# Nanobody variants against a DUF2190 family protein

A proline, set among glycine-rich strands and loops, marked the site on the target, a DUF2190 family protein from Hyphomicrobiales.

Target sequence: MRNFIQPGKVITAVAPSGGVVSGGFYKIGAFFGIATTTKAVGENFELDISGGVYELPKTSAEGWAFGDTIYATSGGLMTTVSSGNTKVGTAAAIAANPSGSGLVKLNNNF

Starting nanobody: QVQLQESGGGLVQAGGSLRLSCAASGNIDALFLMGWYRQAPGKEREFVAAIFRSGRTNYADSVKGRFTISRDNAKNTVYLQMNSLKPEDTAVYYCASLYQKYWGQGTQVTVSS

Here is the predicted structure of the unmutated complex.
């Protein structure tokens, strides 16, 4: 009996309103990751959910310590604030306060 | 929390050039990923070009080699240099930022044959 379908490092999803751009961070339902293709709204696109370290935009008035838990706002900004936000990973480096982006090791655990 | 204002549109003959500008204000974190989209009458909005803060760019196949996206950090402005314009490029051009959450009001580009 086989229940394996695919490795699960990249999934096909439907591009949301506004479409997707390769290299951008997207949440699709409970999934989140990096688009590997550029697609218009309603088209199938590939979302890399394997986790990796990425430079992502962050809330500027926050400093990060290595290892801080990182969340994403509904607008796609990385933050250390948990309330109202989705847990997405861990700070892979110090980020200054202020700073516009930070290094995030993305996790896709749910 | 981000305002985007396009300018530089207009009427131009086929084979001509235009440079579009998108001035951004408000939360500068939204400038991480900036892009241009266009919508012709009766058609869906389509991707044209994008630029990351790192300077990495992506282009639609239909505009590769003719259009160049760039950014000016001092002015918080993103540009679209459009060369070798064709009537098929006629559309309202929109600036977008941060995973297409924020949009400008659009600027009309009309290419006559």
């Amino acid at each position: 009996m086989r229940n394996f379908i695919q490795p699960g490092k990249v999934i096909t999803a439907v591009a949301p309103s506004g479409g997707v751009v390769s290299g951008g961070f997207y949440k699709i339902g409970a999934f989140f990751g990096i688009a590997t293709t550029t697609k218009a709204v309603g088209e199938n696109f590939e979302l890399d959910i394997s986790g990796g370290v990425y430079e992502l935009p962050k809330t500027s008035a926050e400093g990060w310590a290595f290892g801080d838990t990182i969340y994403a706002t509904s607008g796609g900004l990385m933050t250390t604030v948990s309330s109202g936000n989705t847990k997405v990973g861990t700070a892979a480096a110090i980020a200054a306060n202020p700073s516009g982006s930070g290094l995030v090791k993305l996790n896709n655990n749910f | 929390q981000v305002q985007l204002q396009e300018s530089g549109g207009g009427l131009v003959q086929a084979g001509g050039s235009l440079r579009l500008s998108c001035a951004a204000s408000g939360n500068i974190d939204a400038l991480f990923l900036m892009g241009w989209y266009r919508q012709a009458p009766g058609k869906e909005r389509e991707f044209v070009a994008a630029i990351f803060r790192s300077g990495r760019t992506n282009y639609a196949d239909s505009v590769k080699g003719r259009f160049t996206i760039s950014r000016d950090n001092a002015k918080n402005t993103v540009y679209l240099q459009m060369n070798s314009l064709k009537p098929e490029d006629t559309a309202v051009y929109y600036c977008a930022s941060l995973y297409q959450k924020y949009w400008g009001q659009g600027t009309q580009v009309t290419v006559s044959s």

Every structure and binding outcome described here was predicted by computation, not measured. Numbering runs sequentially along each chain, without an antibody scheme, and residues belong to the binder unless labelled as the target's.

In the starting model, F32 in CDR1 and Y99 in CDR3 both lay against that proline, target P57. L33, F47 and A50 gathered around target V21, while F52 covered target G23 and G24. D29, R53 and N58 formed hydrogen bonds to the target's backbone.

1. With D29→I and R53→Q, the design ranked lower than the start. D29 had hydrogen-bonded to the backbone of target S60, and R53 to that of target G100. Isoleucine's side chain cannot form such a bond, but the variant had no reliable pose, and neither swap could be blamed alone.

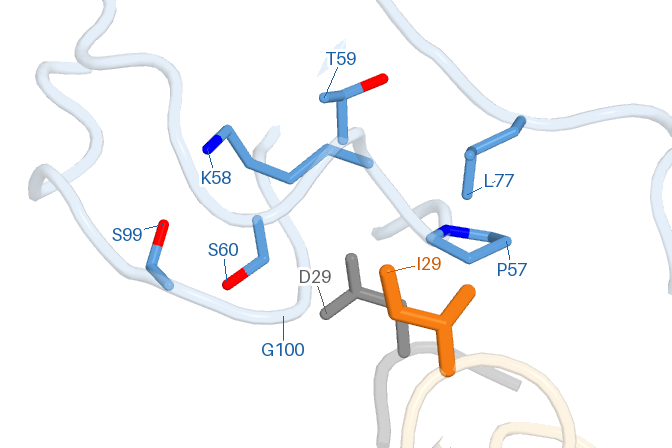
D29→I near target S60 and L77, with the old side chain gray, the new one orange and target residues blue. Here and below, any dashes link polar atoms that lie close in one sampled model; the description keeps to bonds found in a majority of the models.

2. Y99→L made predicted binding much weaker than that of the start. The tyrosine had rested against target G24, F25, Y26, P57 and G76, whereas the leucine variant could not be placed with confidence. A smaller, branched side chain probably could not cover this surface as an aromatic ring did.

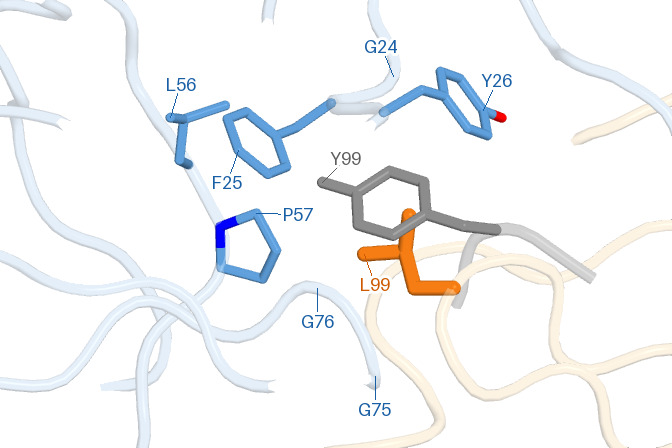
Y99→L beside target F25, Y26 and P57.

3. L98→F with Y99→E sent computed binding far down. L98 had only grazed target P57, G75 and L77, while Y99 had packed broadly. No dependable pose emerged. Putting a charge against a largely nonpolar patch was a plausible cause, although F98 may have contributed.

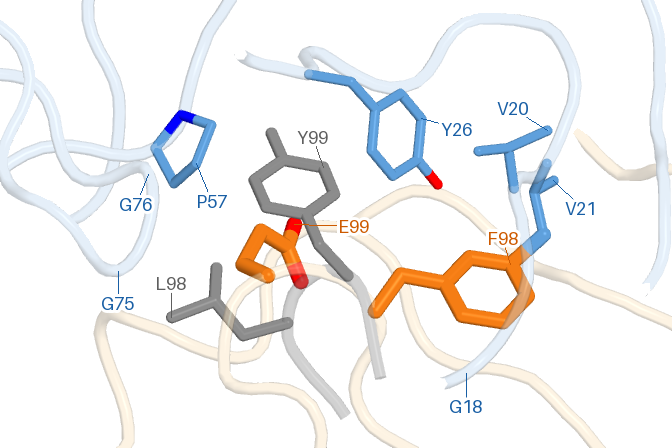
L98→F and Y99→E with target V21, Y26, P57 and G75.

4. The pair F32→N and K101→T ranked far below the start. F32 had contacted target E55, L56, P57 and S101, and K101 had leaned on target G75. The new arrangement was uncertain. Small, polar asparagine seemed a poor substitute for the ring, but its effect was not isolated.

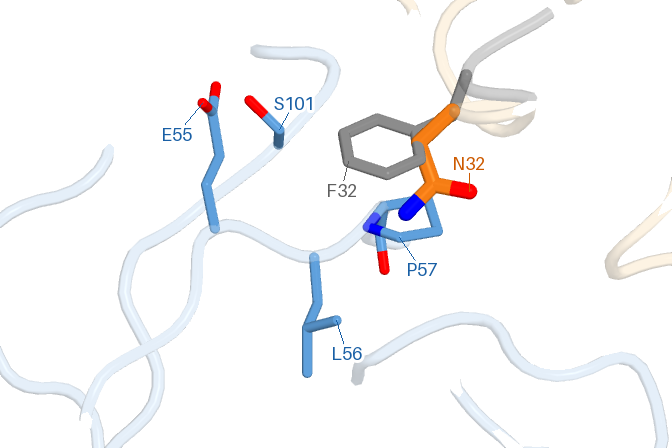
F32→N, laid onto the earlier design's pose, with target E55, L56, P57 and S101.

5. D29→S with A30→S gave much stronger predicted binding, and this variant replaced the start as the best design so far. D29 had touched target S60 and L77; S29 instead hydrogen-bonded to the backbone of target K58 and G100. Position 30 made no lasting contact before or after. The short hydroxyl side chain at 29 probably fitted closely against the target's loops, though this trial could not divide the credit.

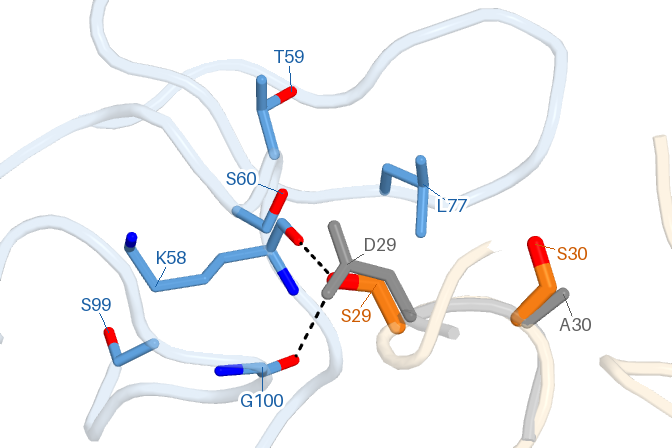
D29→S and A30→S near target K58, S60 and G100.

6. After F32→Y and A50→G, computed binding fell sharply from the best design so far. F32 had packed around target L56 and P57, and A50 against target V21, but the variant's placement was unreliable. The added hydroxyl may have lacked room, or glycine may have removed packing and loosened CDR2.

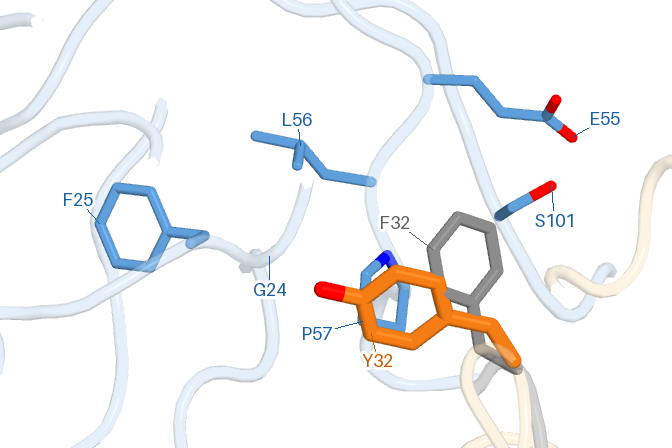
F32→Y, superimposed on the earlier design's pose, near target F25, E55 and P57.

7. S29→L alone ranked far lower. The hydrogen bonds to the backbone of target K58 and G100 disappeared, and leucine lay against target S60 and P98. Nonpolar contact apparently could not make up for the serine's hydroxyl.

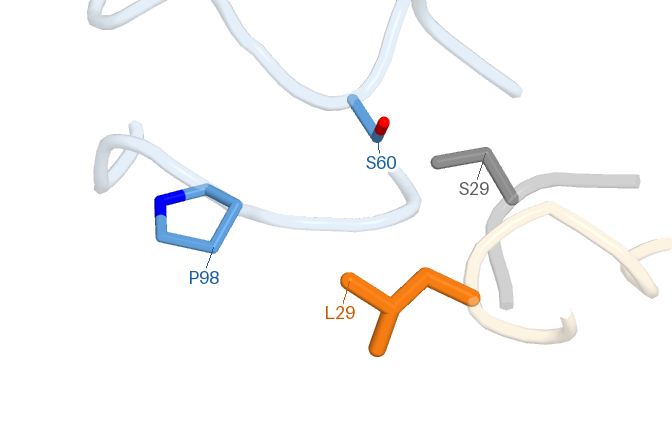
S29→L with target S60 and P98, the old binder laid onto the new pose.

8. R53→H and S54→R strengthened predicted binding, and both were carried forward. Just before this trial, R53 no longer held a steady contact, and S54 only brushed target E55. Afterwards both new side chains packed against that glutamate, H53 forming a hydrogen bond and R54 a salt bridge. Giving the acidic group complementary partners likely explained the gain, which belonged to the pair.

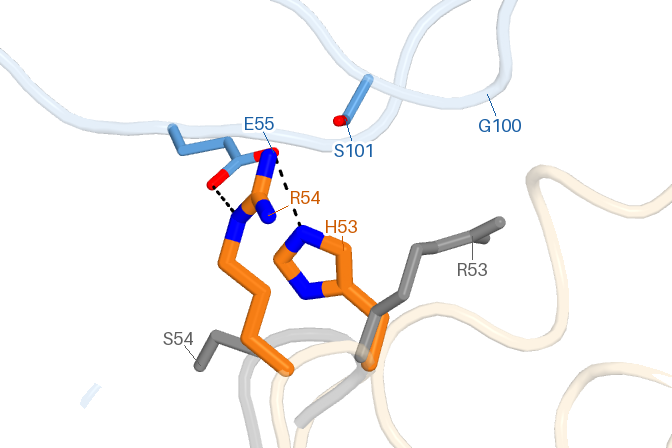
R53→H and S54→R beside target E55, G100 and S101.

9. Predicted binding was much weaker with L33→D and F52→I. L33 had met target V21, and F52 had covered target G23 and G24; the variant gave no trustworthy pose. A carboxylate suits a valine neighbour poorly, and isoleucine lacks a flat face to lay over glycines, so either swap could have been costly.

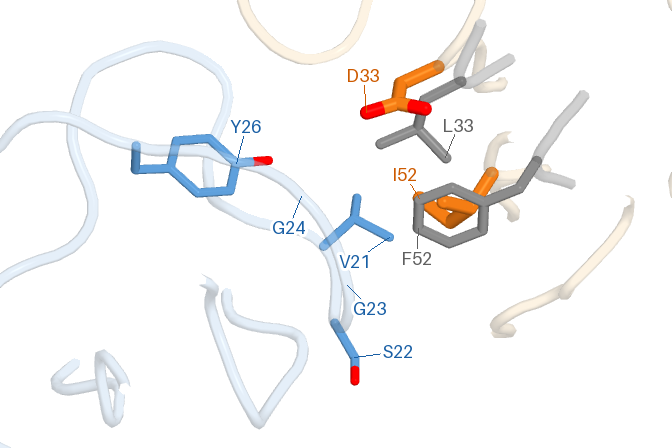
L33→D and F52→I near target V21, G23 and G24.

10. R54→K combined with N58→Q ranked lower. K54 kept the salt bridge to target E55 but not the packing. Q58 retained the bond to the backbone of target S22, left target V21, packed against target S22 and hydrogen-bonded to target T38. Elsewhere, CDR3 gained some packing, but F52 lost target G24, and Y37 and Y99 lost hydrogen bonds to the target's backbone. These mixed changes identified no single cause.

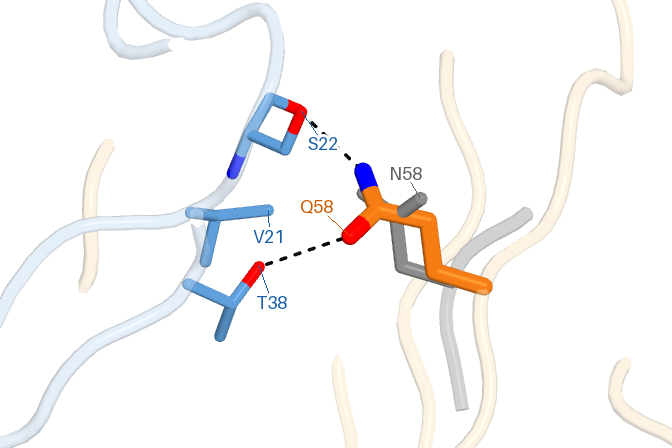
N58→Q with target V21, S22 and T38.

11. S29→H brought computed binding down. Histidine rested on target L77 and did not reproduce the serine's bonds to target K58 and G100. Although its ring can form hydrogen bonds, it was probably too bulky to reach the same backbone groups.

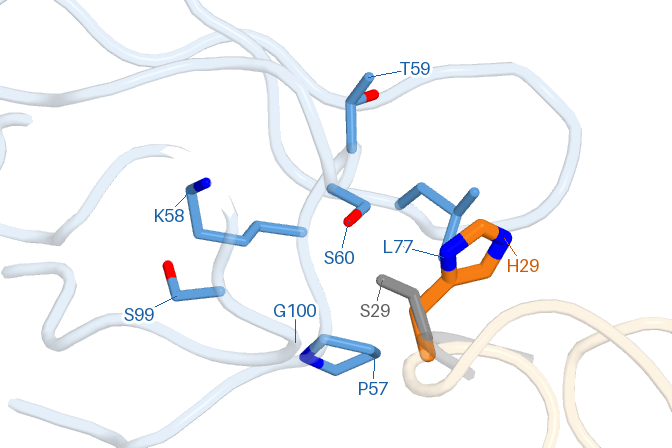
S29→H among target K58, L77 and G100.

12. S29→D, which restored the starting residue, weakened predicted binding. Aspartate hydrogen-bonded to target S60 instead of the backbone of target K58 and G100, and Y37 lost its bond to target G18. Because S30 stayed in place, this trial showed that serine at 29 contributed in its own right.

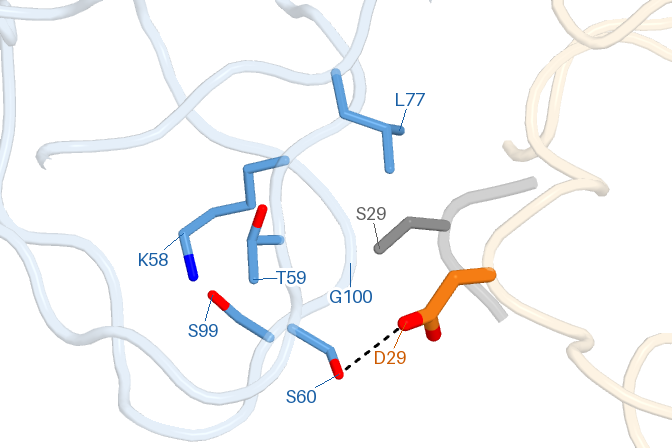
S29→D near target K58, S60 and G100.

13. The variant carrying I28→D and L33→F ranked lower. I28 had lightly touched target G100, and D28 found no steady partner. F33 still met target V21, but A50 no longer did. Y37 lost its bond to target G18, while CDR3 packing shifted from target G24 toward target P57, G75 and G76. The larger ring may have displaced its neighbours, though the new charge at 28 could also have mattered.

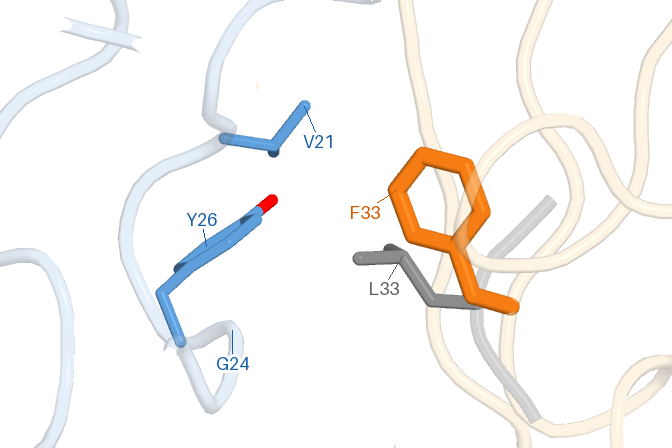
L33→F beside target V21, G24 and Y26.

14. Computed binding went down with F52→L. Where phenylalanine had covered target G23 and G24, leucine only skimmed target G23. A50 and N58 also lost contact with target V21, and Y37 with target G18. Glycines leave their backbone exposed, and a flat ring probably matched that surface better than a branched chain.

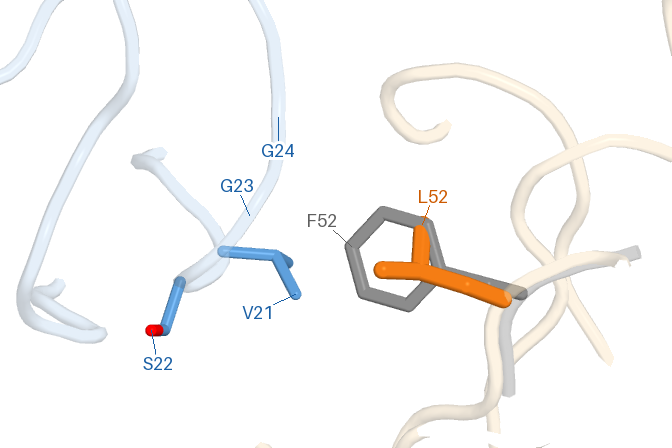
F52→L with target V21, S22, G23 and G24.

15. Together, S29→L and Q100→T ranked far lower. L29 exchanged the serine's hydrogen bonds for contact with target G75 and L77. Q100 had by then been bonded to the backbone of target G75, whereas T100 held no stable contact, and L33 parted from target V21. Since S29→L alone had already caused a large drop, the cost of threonine remained unclear.

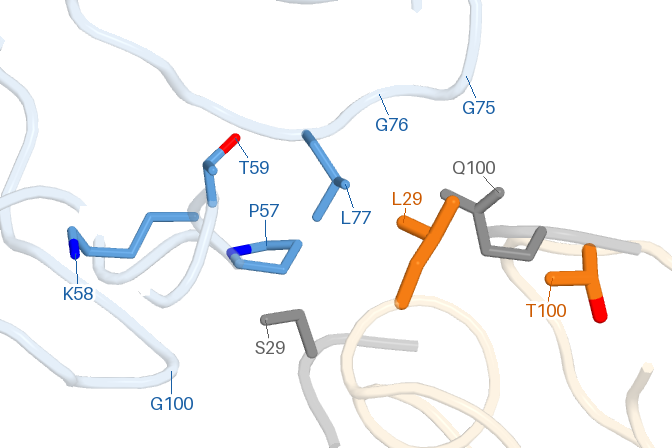
S29→L and Q100→T near target K58, G75, L77 and G100.

16. Y99→W raised computed binding and was kept. The tyrosine had been touching target G24, F25 and P57; tryptophan held these and also reached target Y26, L56 and G76. The hydrogen bond at this position moved from the backbone of target F25 to that of target G76, and L98 settled against target P57 and L77. The broader ring system apparently outweighed the loss of Y37's bond and of some packing by F52 and R54.

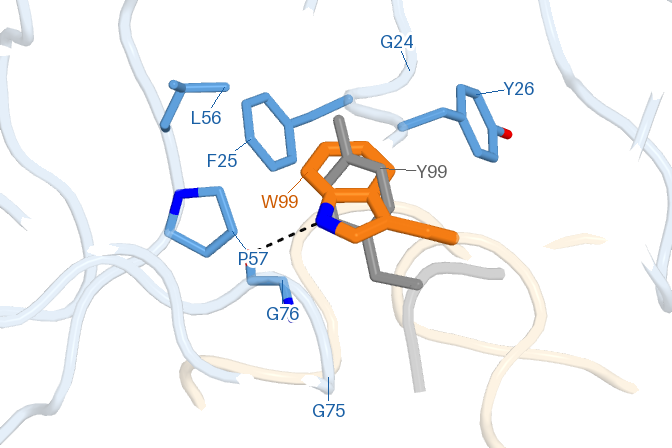
Y99→W among target F25, Y26, L56, P57 and G76.

The best design overall came from trial 16. It carried D29→S, A30→S, R53→H, S54→R and Y99→W, ranked far higher than the start and had a confidently predicted interface.

Final nanobody: QVQLQESGGGLVQAGGSLRLSCAASGNISSLFLMGWYRQAPGKEREFVAAIFHRGRTNYADSVKGRFTISRDNAKNTVYLQMNSLKPEDTAVYYCASLWQKYWGQGTQVTVSS

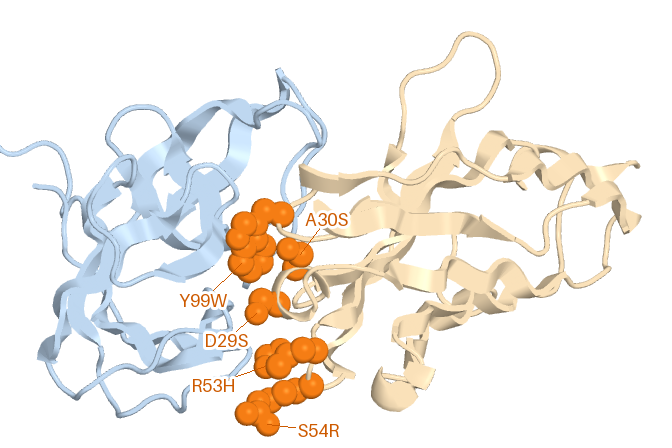
The whole final complex, with the target pale blue, the binder pale orange and side chains that differ from the start as orange spheres.

The predictions favored aromatic side chains over the target's proline and glycines. At binder position 99, tryptophan ranked above tyrosine, and leucine far below it. Phenylalanine was preferred to leucine at 52. F32 stayed against target P57, although its replacements were tested only alongside other swaps. L33 and framework F47 supplied nonpolar cover for target V21, with L98, Q100 and K101 completing the CDR3 contact.

Around this core, the models favored closely matched polar groups: a small serine at 29 for the backbone of target K58 and G100, and the H53 and R54 pair for target E55. They argued against bulky or acidic residues at 29 and against giving up the rings at 52 and 99. Less certainly, because the swaps came in pairs, they also disfavored acidic residues at 33 or 99 and more polar side chains at 32.